# Fitting an antibody Fv to an acyl carrier protein

The chemical problem at this site is a mixed surface: acidic and polar side chains, exposed backbone and a few nonpolar groups lie together across helices and loops. Burying a polar group costs it its water, so a binder must balance close packing against the need for hydrogen-bond partners. The target is an acyl carrier protein from Actinomycetes, and the binder is an antibody Fv.

Target sequence: MAQTEQEILAGLAEIINEETGLEPAEVQPEKSFTEDLDIDSLSMMTIVVNAEEKFDVRIPDDDVKNLSTVGDAVSYIKGAQG

Starting heavy-chain and light-chain sequences: VH: EVKLEESGGGLVQPGGSMKLSCAASGFNFGIHYMDWVRQSPEKGLEWVAEITNKIKNGAIHYAESVKGRFTVSRDDSKSSVYLQMNSLRAEDTGIYYCSGTTWAYWGQGTLVTVSA VL: QVVLTQSPGIMSASPGEKVTITCSASSSVSSNYWFQQKPGTSPKLWIYSGFILASGVPARFRGSGSGTSYSLTISRMEAEDAATYYCQQDDEESFTFGGGTKLEIK

In silico complex, binder last:
Amino acid sequence: MAQTEQEILAGLAEIINEETGLEPAEVQPEKSFTEDLDIDSLSMMTIVVNAEEKFDVRIPDDDVKNLSTVGDAVSYIKGAQG
Amino acid sequence: EVKLEESGGGLVQPGGSMKLSCAASGFNFGIHYMDWVRQSPEKGLEWVAEITNKIKNGAIHYAESVKGRFTVSRDDSKSSVYLQMNSLRAEDTGIYYCSGTTWAYWGQGTLVTVSA
Amino acid sequence: QVVLTQSPGIMSASPGEKVTITCSASSSVSSNYWFQQKPGTSPKLWIYSGFILASGVPARFRGSGSGTSYSLTISRMEAEDAATYYCQQDDEESFTFGGGTKLEIK
Repeated sequence: MAQTEQEILAGLAEIINEETGLEPAEVQPEKSFTEDLDIDSLSMMTIVVNAEEKFDVRIPDDDVKNLSTVGDAVSYIKGAQG
Repeated sequence: EVKLEESGGGLVQPGGSMKLSCAASGFNFGIHYMDWVRQSPEKGLEWVAEITNKIKNGAIHYAESVKGRFTVSRDDSKSSVYLQMNSLRAEDTGIYYCSGTTWAYWGQGTLVTVSA
Repeated sequence: QVVLTQSPGIMSASPGEKVTITCSASSSVSSNYWFQQKPGTSPKLWIYSGFILASGVPARFRGSGSGTSYSLTISRMEAEDAATYYCQQDDEESFTFGGGTKLEIK
């Protein structure tokens, strides 16, 4: 299932909103999960698990540490979708 | 701070060749798709090509107007993407930008003029 | 093969006026991008997902629409809003831009 960048971003924003309460509009591609959005490691783990299910992808732990910004995650997920 | 810088443009005759470069910094370049977009007064903004990341096996997509003439490539070790343009035509004249997957990052552009 | 038609091609607005720019797609899409461009500069992402303002975009801007029709609205025109605005859509491994709308200040 191949989704657009916008569809993936929207889905991530929903997941982050459900986990953290951040409004979807605050979840923008250039924002850092930790520095800009204040997402801690436990919340990030939950976000990753929910993203794997929503987008039908796998994000190994070694790759999660390379996802510094929302845009990194969008690009990764888009690449990983079959 | 994210920075994209295109270079390599200039004047070239029809039928000629030119290679553009886009150097990136300030983000995790290797996992981003990279795109080339050009702009002319006649056509406005026109998407040219996209190269995906390693996860998508570096798949490449071209606009029909450039297919067979242009080749995009990337070198993740240099955080750079390239556009090799062959068999250039007058309609290829324009400012060429590179941009990332989410369109959040754009360079300043490099001018390519194809004129006799 | 989505074709994007922007309307109008050129318009003027006085300070304080409401401005609406439209983008019609030849087939239904789930969301779109808007870009602002001023002479001599590169395009800037302005609105994405059809309604979300990019970082730094003034709150007077609003994106709306769905399906085949999207709009960019400025609630109160300001001089710095004079620019060309482009819509963009994904189309299965390719991308299409609208023809642009040049917005001028009166």

Numbering is sequential along each chain, not by an antibody scheme. Binder residues are marked heavy-chain or light-chain, and their contact partners belong to the target. Every structure here, and every gain, loss or tie, is a computed estimate rather than a measurement.

## 1. Light-chain p.Ser30Asn

Light-chain p.Ser30Asn ranks about level with the starting design, which remains the running best. In CDR-L1, serine hydrogen-bonds to target Glu7, whereas asparagine only grazes Thr4 and Glu7. That bond appears to contribute little.

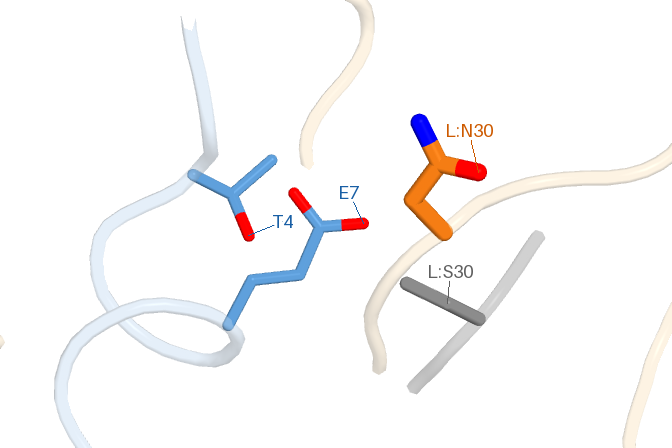
Light-chain p.Ser30Asn beside target Thr4 and Glu7, with the old side chain gray, the new one orange and target residues blue. The close-ups each come from a single predicted structure, whose polar contacts are dashed; some don't hold up in repeat predictions, and the text doesn't count them.

## 2. Heavy-chain p.Thr102Leu

Heavy-chain p.Thr102Leu ranks far better and becomes the running best. At this CDR-H3 position, threonine rests against target Pro29 and Val74. Leucine keeps those contacts, reaches Glu5, Gln6 and Leu9, and bonds to Glu5 through its backbone. The longer, nonpolar side chain probably fills the hydrophobic patch more fully, outweighing a lost hydrogen bond between heavy-chain His32 and target Ser75.

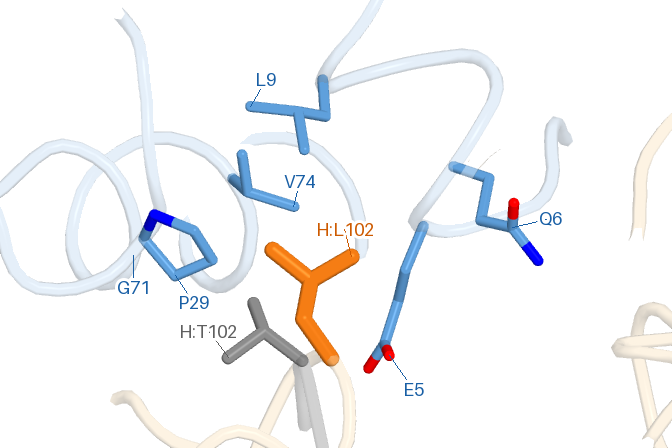
Heavy-chain p.Thr102Leu among target Glu5, Gln6, Leu9, Pro29, Gly71 and Val74.

## 3. Heavy-chain p.Tyr33Arg and p.Lys56Ser

Together, heavy-chain p.Tyr33Arg and p.Lys56Ser are expected to reduce affinity sharply, and neither is kept. In CDR-H1, tyrosine lies against target Lys78 and Gly79 and hydrogen-bonds to their backbone; arginine trades this for a salt bridge with Glu5. In CDR-H2, lysine contacts Gly79 and bonds to the Gln81 backbone, while serine bonds only to the Gly79 backbone.

Hydrogen bonds from CDR-H3 to target Ser75 and Glu5 also disappear, although heavy-chain His32 regains Ser75. Lost packing at the helix end may outweigh the new charge pair, but the two swaps cannot be separated here.

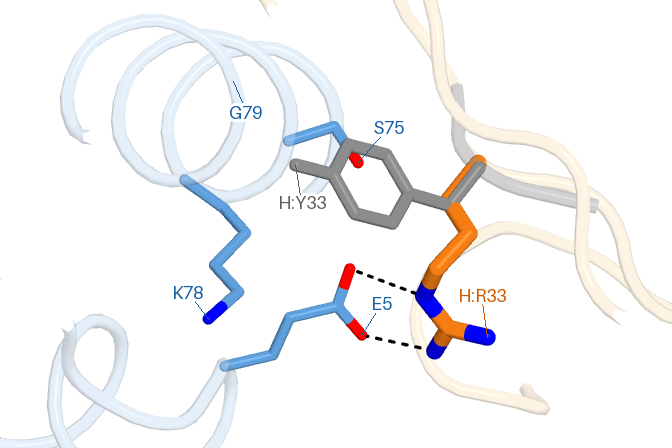
Heavy-chain p.Tyr33Arg with target Glu5, Ser75, Lys78 and Gly79.

## 4. Heavy-chain p.Ile55His

With heavy-chain p.Ile55His, the design ranks far worse and is dropped. Both side chains at this CDR-H2 position meet target Tyr76, Gly79 and Ala80. Nearby, heavy-chain Tyr33 loses its bond to the Lys78 backbone, while heavy-chain Lys56 gains one to the Gly79 backbone. These shifts hardly explain so large a fall; a polar imidazole may suit the nonpolar surface poorly.

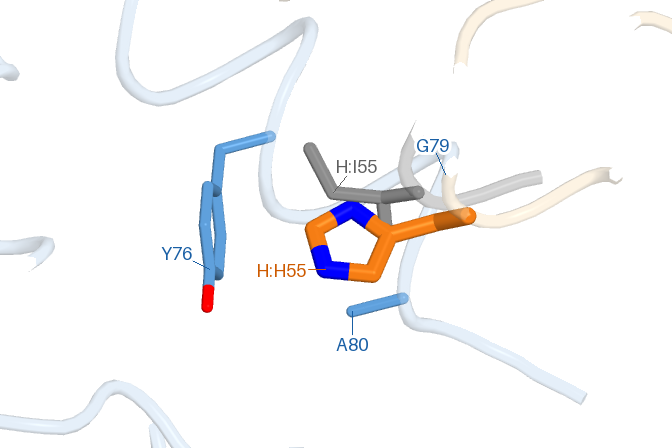
Heavy-chain p.Ile55His against target Tyr76, Gly79 and Ala80.

## 5. Light-chain p.Glu92Leu

Light-chain p.Glu92Leu is expected to enhance affinity and enters the running best. The CDR-L3 glutamate has no lasting contact, but leucine settles against target Ala2, Gln3 and Thr4. Light-chain Ser31 also gains packing and a hydrogen bond with Thr4. Covering the N-terminal loop probably helps, as may removing a negative charge near an acidic protein.

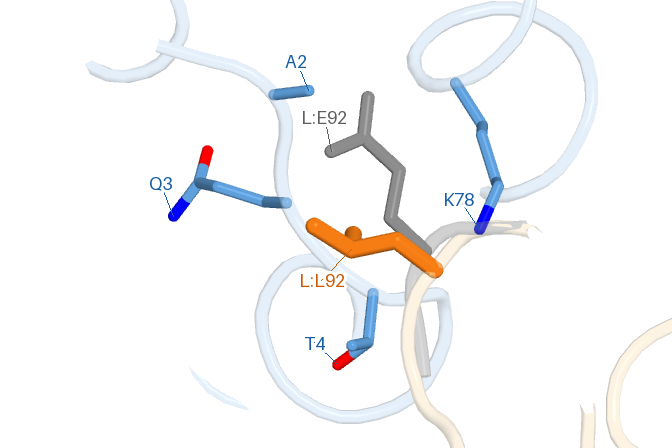
Light-chain p.Glu92Leu with target Ala2, Gln3, Thr4 and Lys78.

## 6. Light-chain p.Ser55Ile

Light-chain p.Ser55Ile leaves the ranking essentially unchanged and is not kept. In CDR-L2, serine bonds to target Glu30 and, through its own backbone, to Gln28. Isoleucine replaces these bonds with packing against the same residues, apparently an even trade.

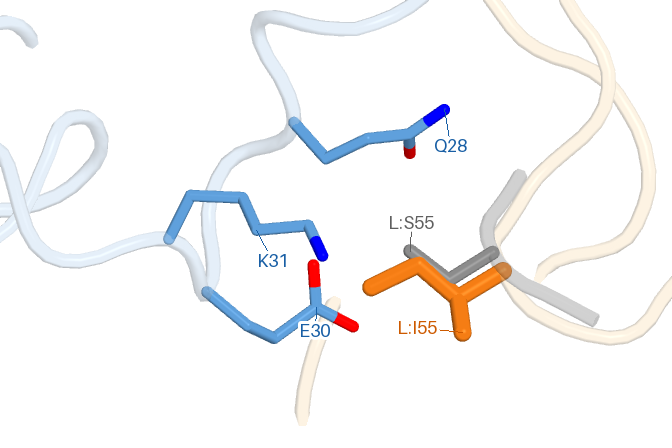
Light-chain p.Ser55Ile near target Gln28, Glu30 and Lys31.

## 7. Heavy-chain p.Ile31Leu and p.Thr101Asn

The design combining heavy-chain p.Ile31Leu and p.Thr101Asn ranks better, and both swaps carry forward. In CDR-H1, leucine retains isoleucine's contact with target Asp72 and adds Asn66. In CDR-H3, threonine touches and hydrogen-bonds to Ser75, whereas asparagine lies against Pro29 and bonds to its backbone.

Heavy-chain Leu102 loses its Glu5 bond and Gln6 contact, and heavy-chain Ala104 loses Pro29. Broader packing or an amide matched to an exposed carbonyl could explain the net gain, but neither swap is tested alone.

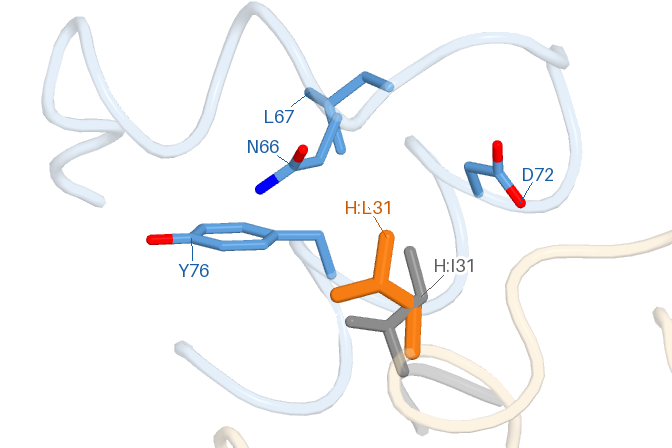
Heavy-chain p.Ile31Leu with target Asn66, Leu67, Asp72 and Tyr76.

## 8. Light-chain p.Gly50Thr

No clear change in rank follows light-chain p.Gly50Thr, so glycine stays. Either residue at this CDR-L2 position only brushes target Gln6. Light-chain Ser30 and Ser31 lose their contacts with target Glu7 and Thr4 at no evident cost.

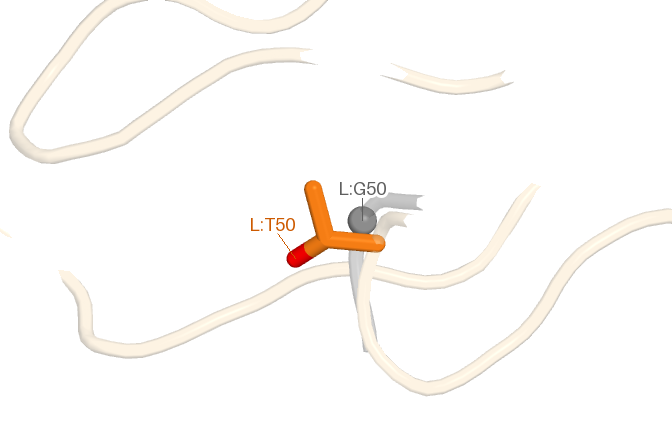
Light-chain p.Gly50Thr, with no target residue close enough to be drawn.

## 9. Light-chain p.Asp90Glu

Light-chain p.Asp90Glu ties with the running best and is set aside. The CDR-L3 aspartate touches target Thr4 and sits near the like-charged Glu5. Glutamate reaches further, adding contact with Glu5, bonds to the Glu5 and Gln6 backbone, and a salt bridge with Lys78. Continued repulsion from Glu5 and the loss of light-chain Asn32's bond to Gln6 may offset these additions.

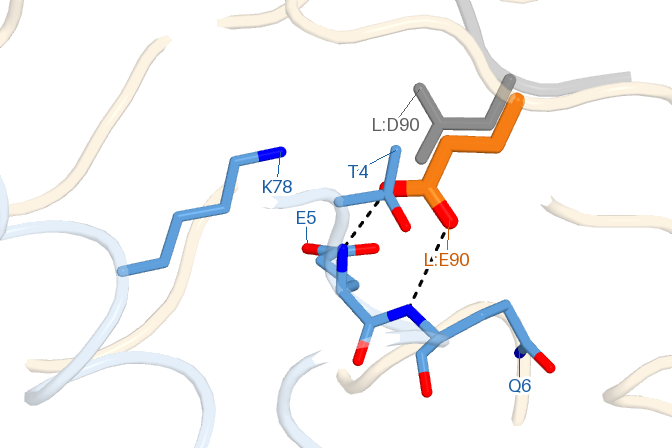
Light-chain p.Asp90Glu among target Thr4, Glu5, Gln6 and Lys78.

## 10. Light-chain p.Asn32Ile

Predicted affinity holds about steady with light-chain p.Asn32Ile, which is not adopted. The CDR-L1 asparagine bonds through its backbone to target Gln6, while isoleucine makes only glancing contact. Light-chain Ser30 and Ser31 again let go of Glu7 and Thr4, suggesting that these polar contacts are dispensable.

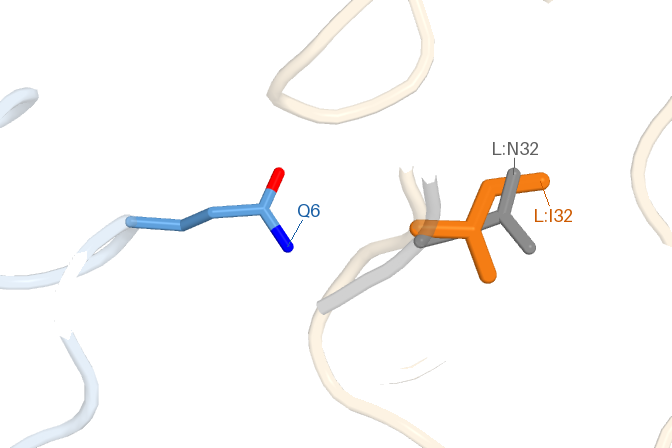
Light-chain p.Asn32Ile beside target Gln6.

## 11. Heavy-chain p.Ala104Phe

Heavy-chain p.Ala104Phe ranks about the same, leaving the running best in place. The CDR-H3 alanine scarcely reaches target Glu30. Phenylalanine covers Pro29 and Glu30, and light-chain framework Tyr48 gains a bond to Gln28. The contacts do not explain the lack of benefit, though shielding a carboxylate may carry a cost.

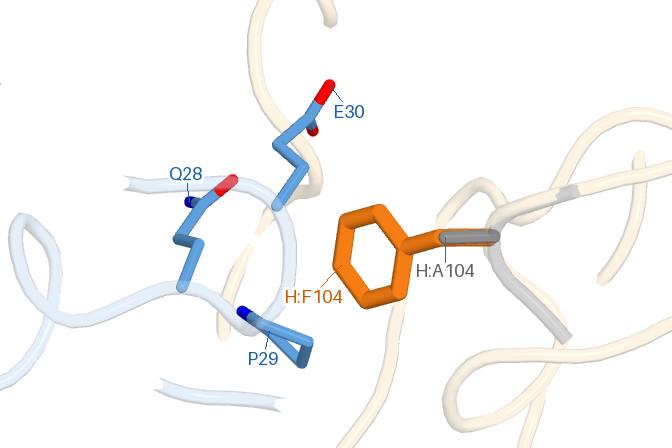
Heavy-chain p.Ala104Phe with target Gln28, Pro29 and Glu30.

## 12. Heavy-chain p.Lys56Asn and p.Ala104Phe

Pairing heavy-chain p.Lys56Asn with p.Ala104Phe is also neutral, and neither is retained. Asparagine keeps lysine's contact with target Gly79 but gives up the Gln81 backbone bond, while phenylalanine again covers Pro29 and Glu30. Since phenylalanine alone is neutral, this lysine seems replaceable. That points tentatively to p.Tyr33Arg in design 3, although serine at position 56 is never tested alone.

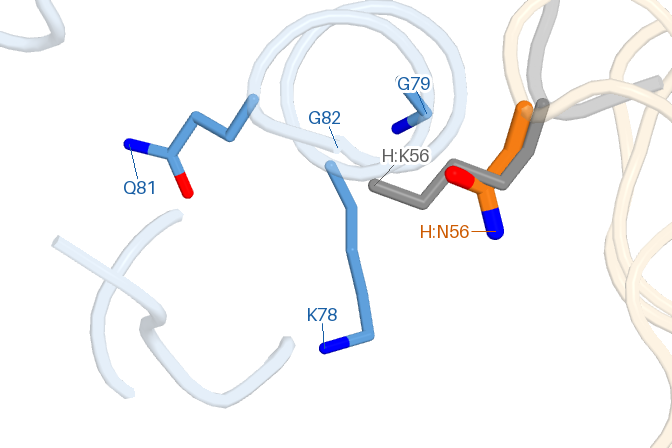
Heavy-chain p.Lys56Asn near target Lys78, Gly79, Gln81 and Gly82.

## 13. Light-chain p.Ser30Asn

On the current running best, light-chain p.Ser30Asn makes no appreciable difference to rank, and serine stays. This time asparagine preserves the hydrogen bond to target Glu7. The swap is therefore neutral with or without that bond.

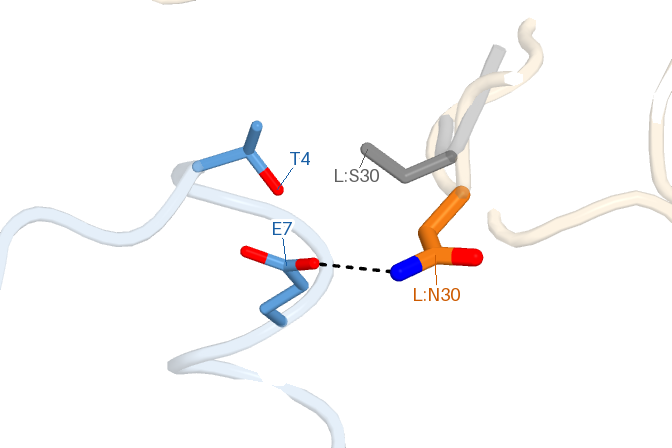
Light-chain p.Ser30Asn next to target Thr4 and Glu7.

## 14. Heavy-chain p.Gly30Ala and p.Ala104Phe

Heavy-chain p.Gly30Ala with p.Ala104Phe ranks alongside the running best without replacing it. Neither glycine nor alanine at this CDR-H1 position holds a contact with the target, so the added methyl probably matters little. Phenylalanine once more extends over Pro29 and Glu30 without benefit.

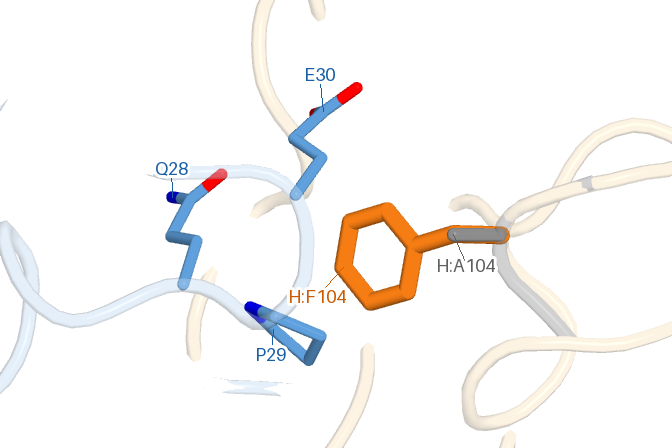
Heavy-chain p.Ala104Phe beside target Gln28, Pro29 and Glu30.

## 15. Light-chain p.Asp91Ser

Light-chain p.Asp91Ser is expected to leave affinity much as it is, and is not kept. Neither CDR-L3 residue engages the target consistently. Unlike the neighbouring swap in design 5, this one removes a charge without adding packing, which hints that packing matters there.

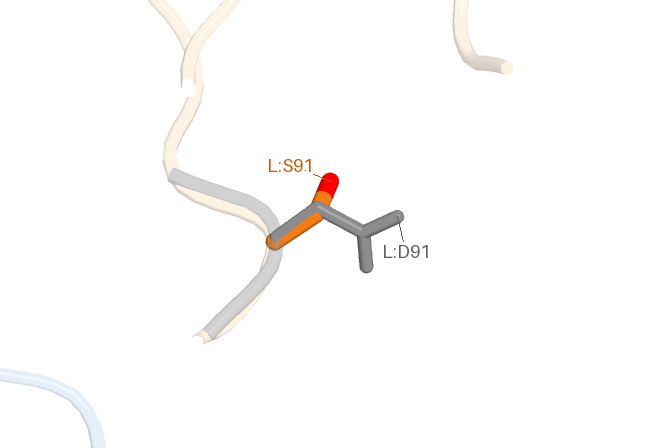
Light-chain p.Asp91Ser, with no target residue near enough to be shown.

## 16. Light-chain p.Ser30His

The ranking stays roughly level with light-chain p.Ser30His, so the running best stands. Histidine keeps serine's bond to target Glu7 and adds packing against Thr4 and Glu7, while light-chain Ser49 loses a bond to Gln6. The position appears to accept polar side chains of varied size.

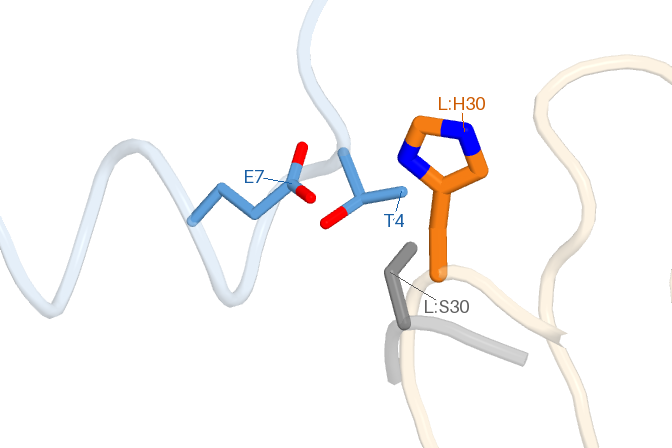
Light-chain p.Ser30His against target Thr4 and Glu7.

## The best design

Design 7 is the overall best, ranking far better than the start with a confidently predicted interface. It carries heavy-chain p.Ile31Leu, p.Thr101Asn and p.Thr102Leu, plus light-chain p.Glu92Leu.

Final sequences: VH: EVKLEESGGGLVQPGGSMKLSCAASGFNFGLHYMDWVRQSPEKGLEWVAEITNKIKNGAIHYAESVKGRFTVSRDDSKSSVYLQMNSLRAEDTGIYYCSGNLWAYWGQGTLVTVSA VL: QVVLTQSPGIMSASPGEKVTITCSASSSVSSNYWFQQKPGTSPKLWIYSGFILASGVPARFRGSGSGTSYSLTISRMEAEDAATYYCQQDDLESFTFGGGTKLEIK

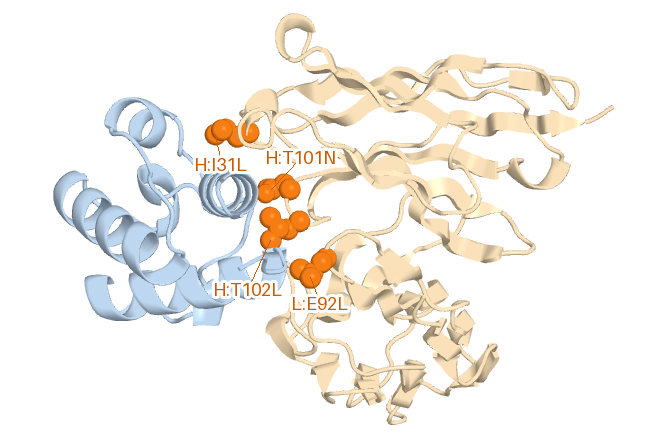
The final complex, with the target pale blue, the binder pale orange and side chains that differ from the start as orange spheres.

## What this target wants from a binder

The predictions favor aliphatic side chains at three places: heavy-chain Leu102 against target Leu9, Pro29 and Val74; heavy-chain Ile55 against Tyr76, Gly79 and Ala80; and light-chain Leu92 along Ala2 to Thr4. They also favor heavy-chain Leu31 and Asn101 as a pair, with leucine beside target Asn66 and Asp72 and the amide bonded to the Pro29 backbone. Heavy-chain Tyr33 seems worth keeping for its ring and hydroxyl at Lys78 and Gly79.

The predictions disfavor histidine at heavy-chain 55 and the combination of heavy-chain Arg33 and Ser56. They are largely indifferent to the swaps tried at light-chain 30, 32, 50, 55, 90 and 91, and to an aromatic ring at heavy-chain 104. Neither design that adds a salt bridge improves, so the modelled preference is for well-fitted nonpolar packing, supported by hydrogen bonds to exposed target backbone.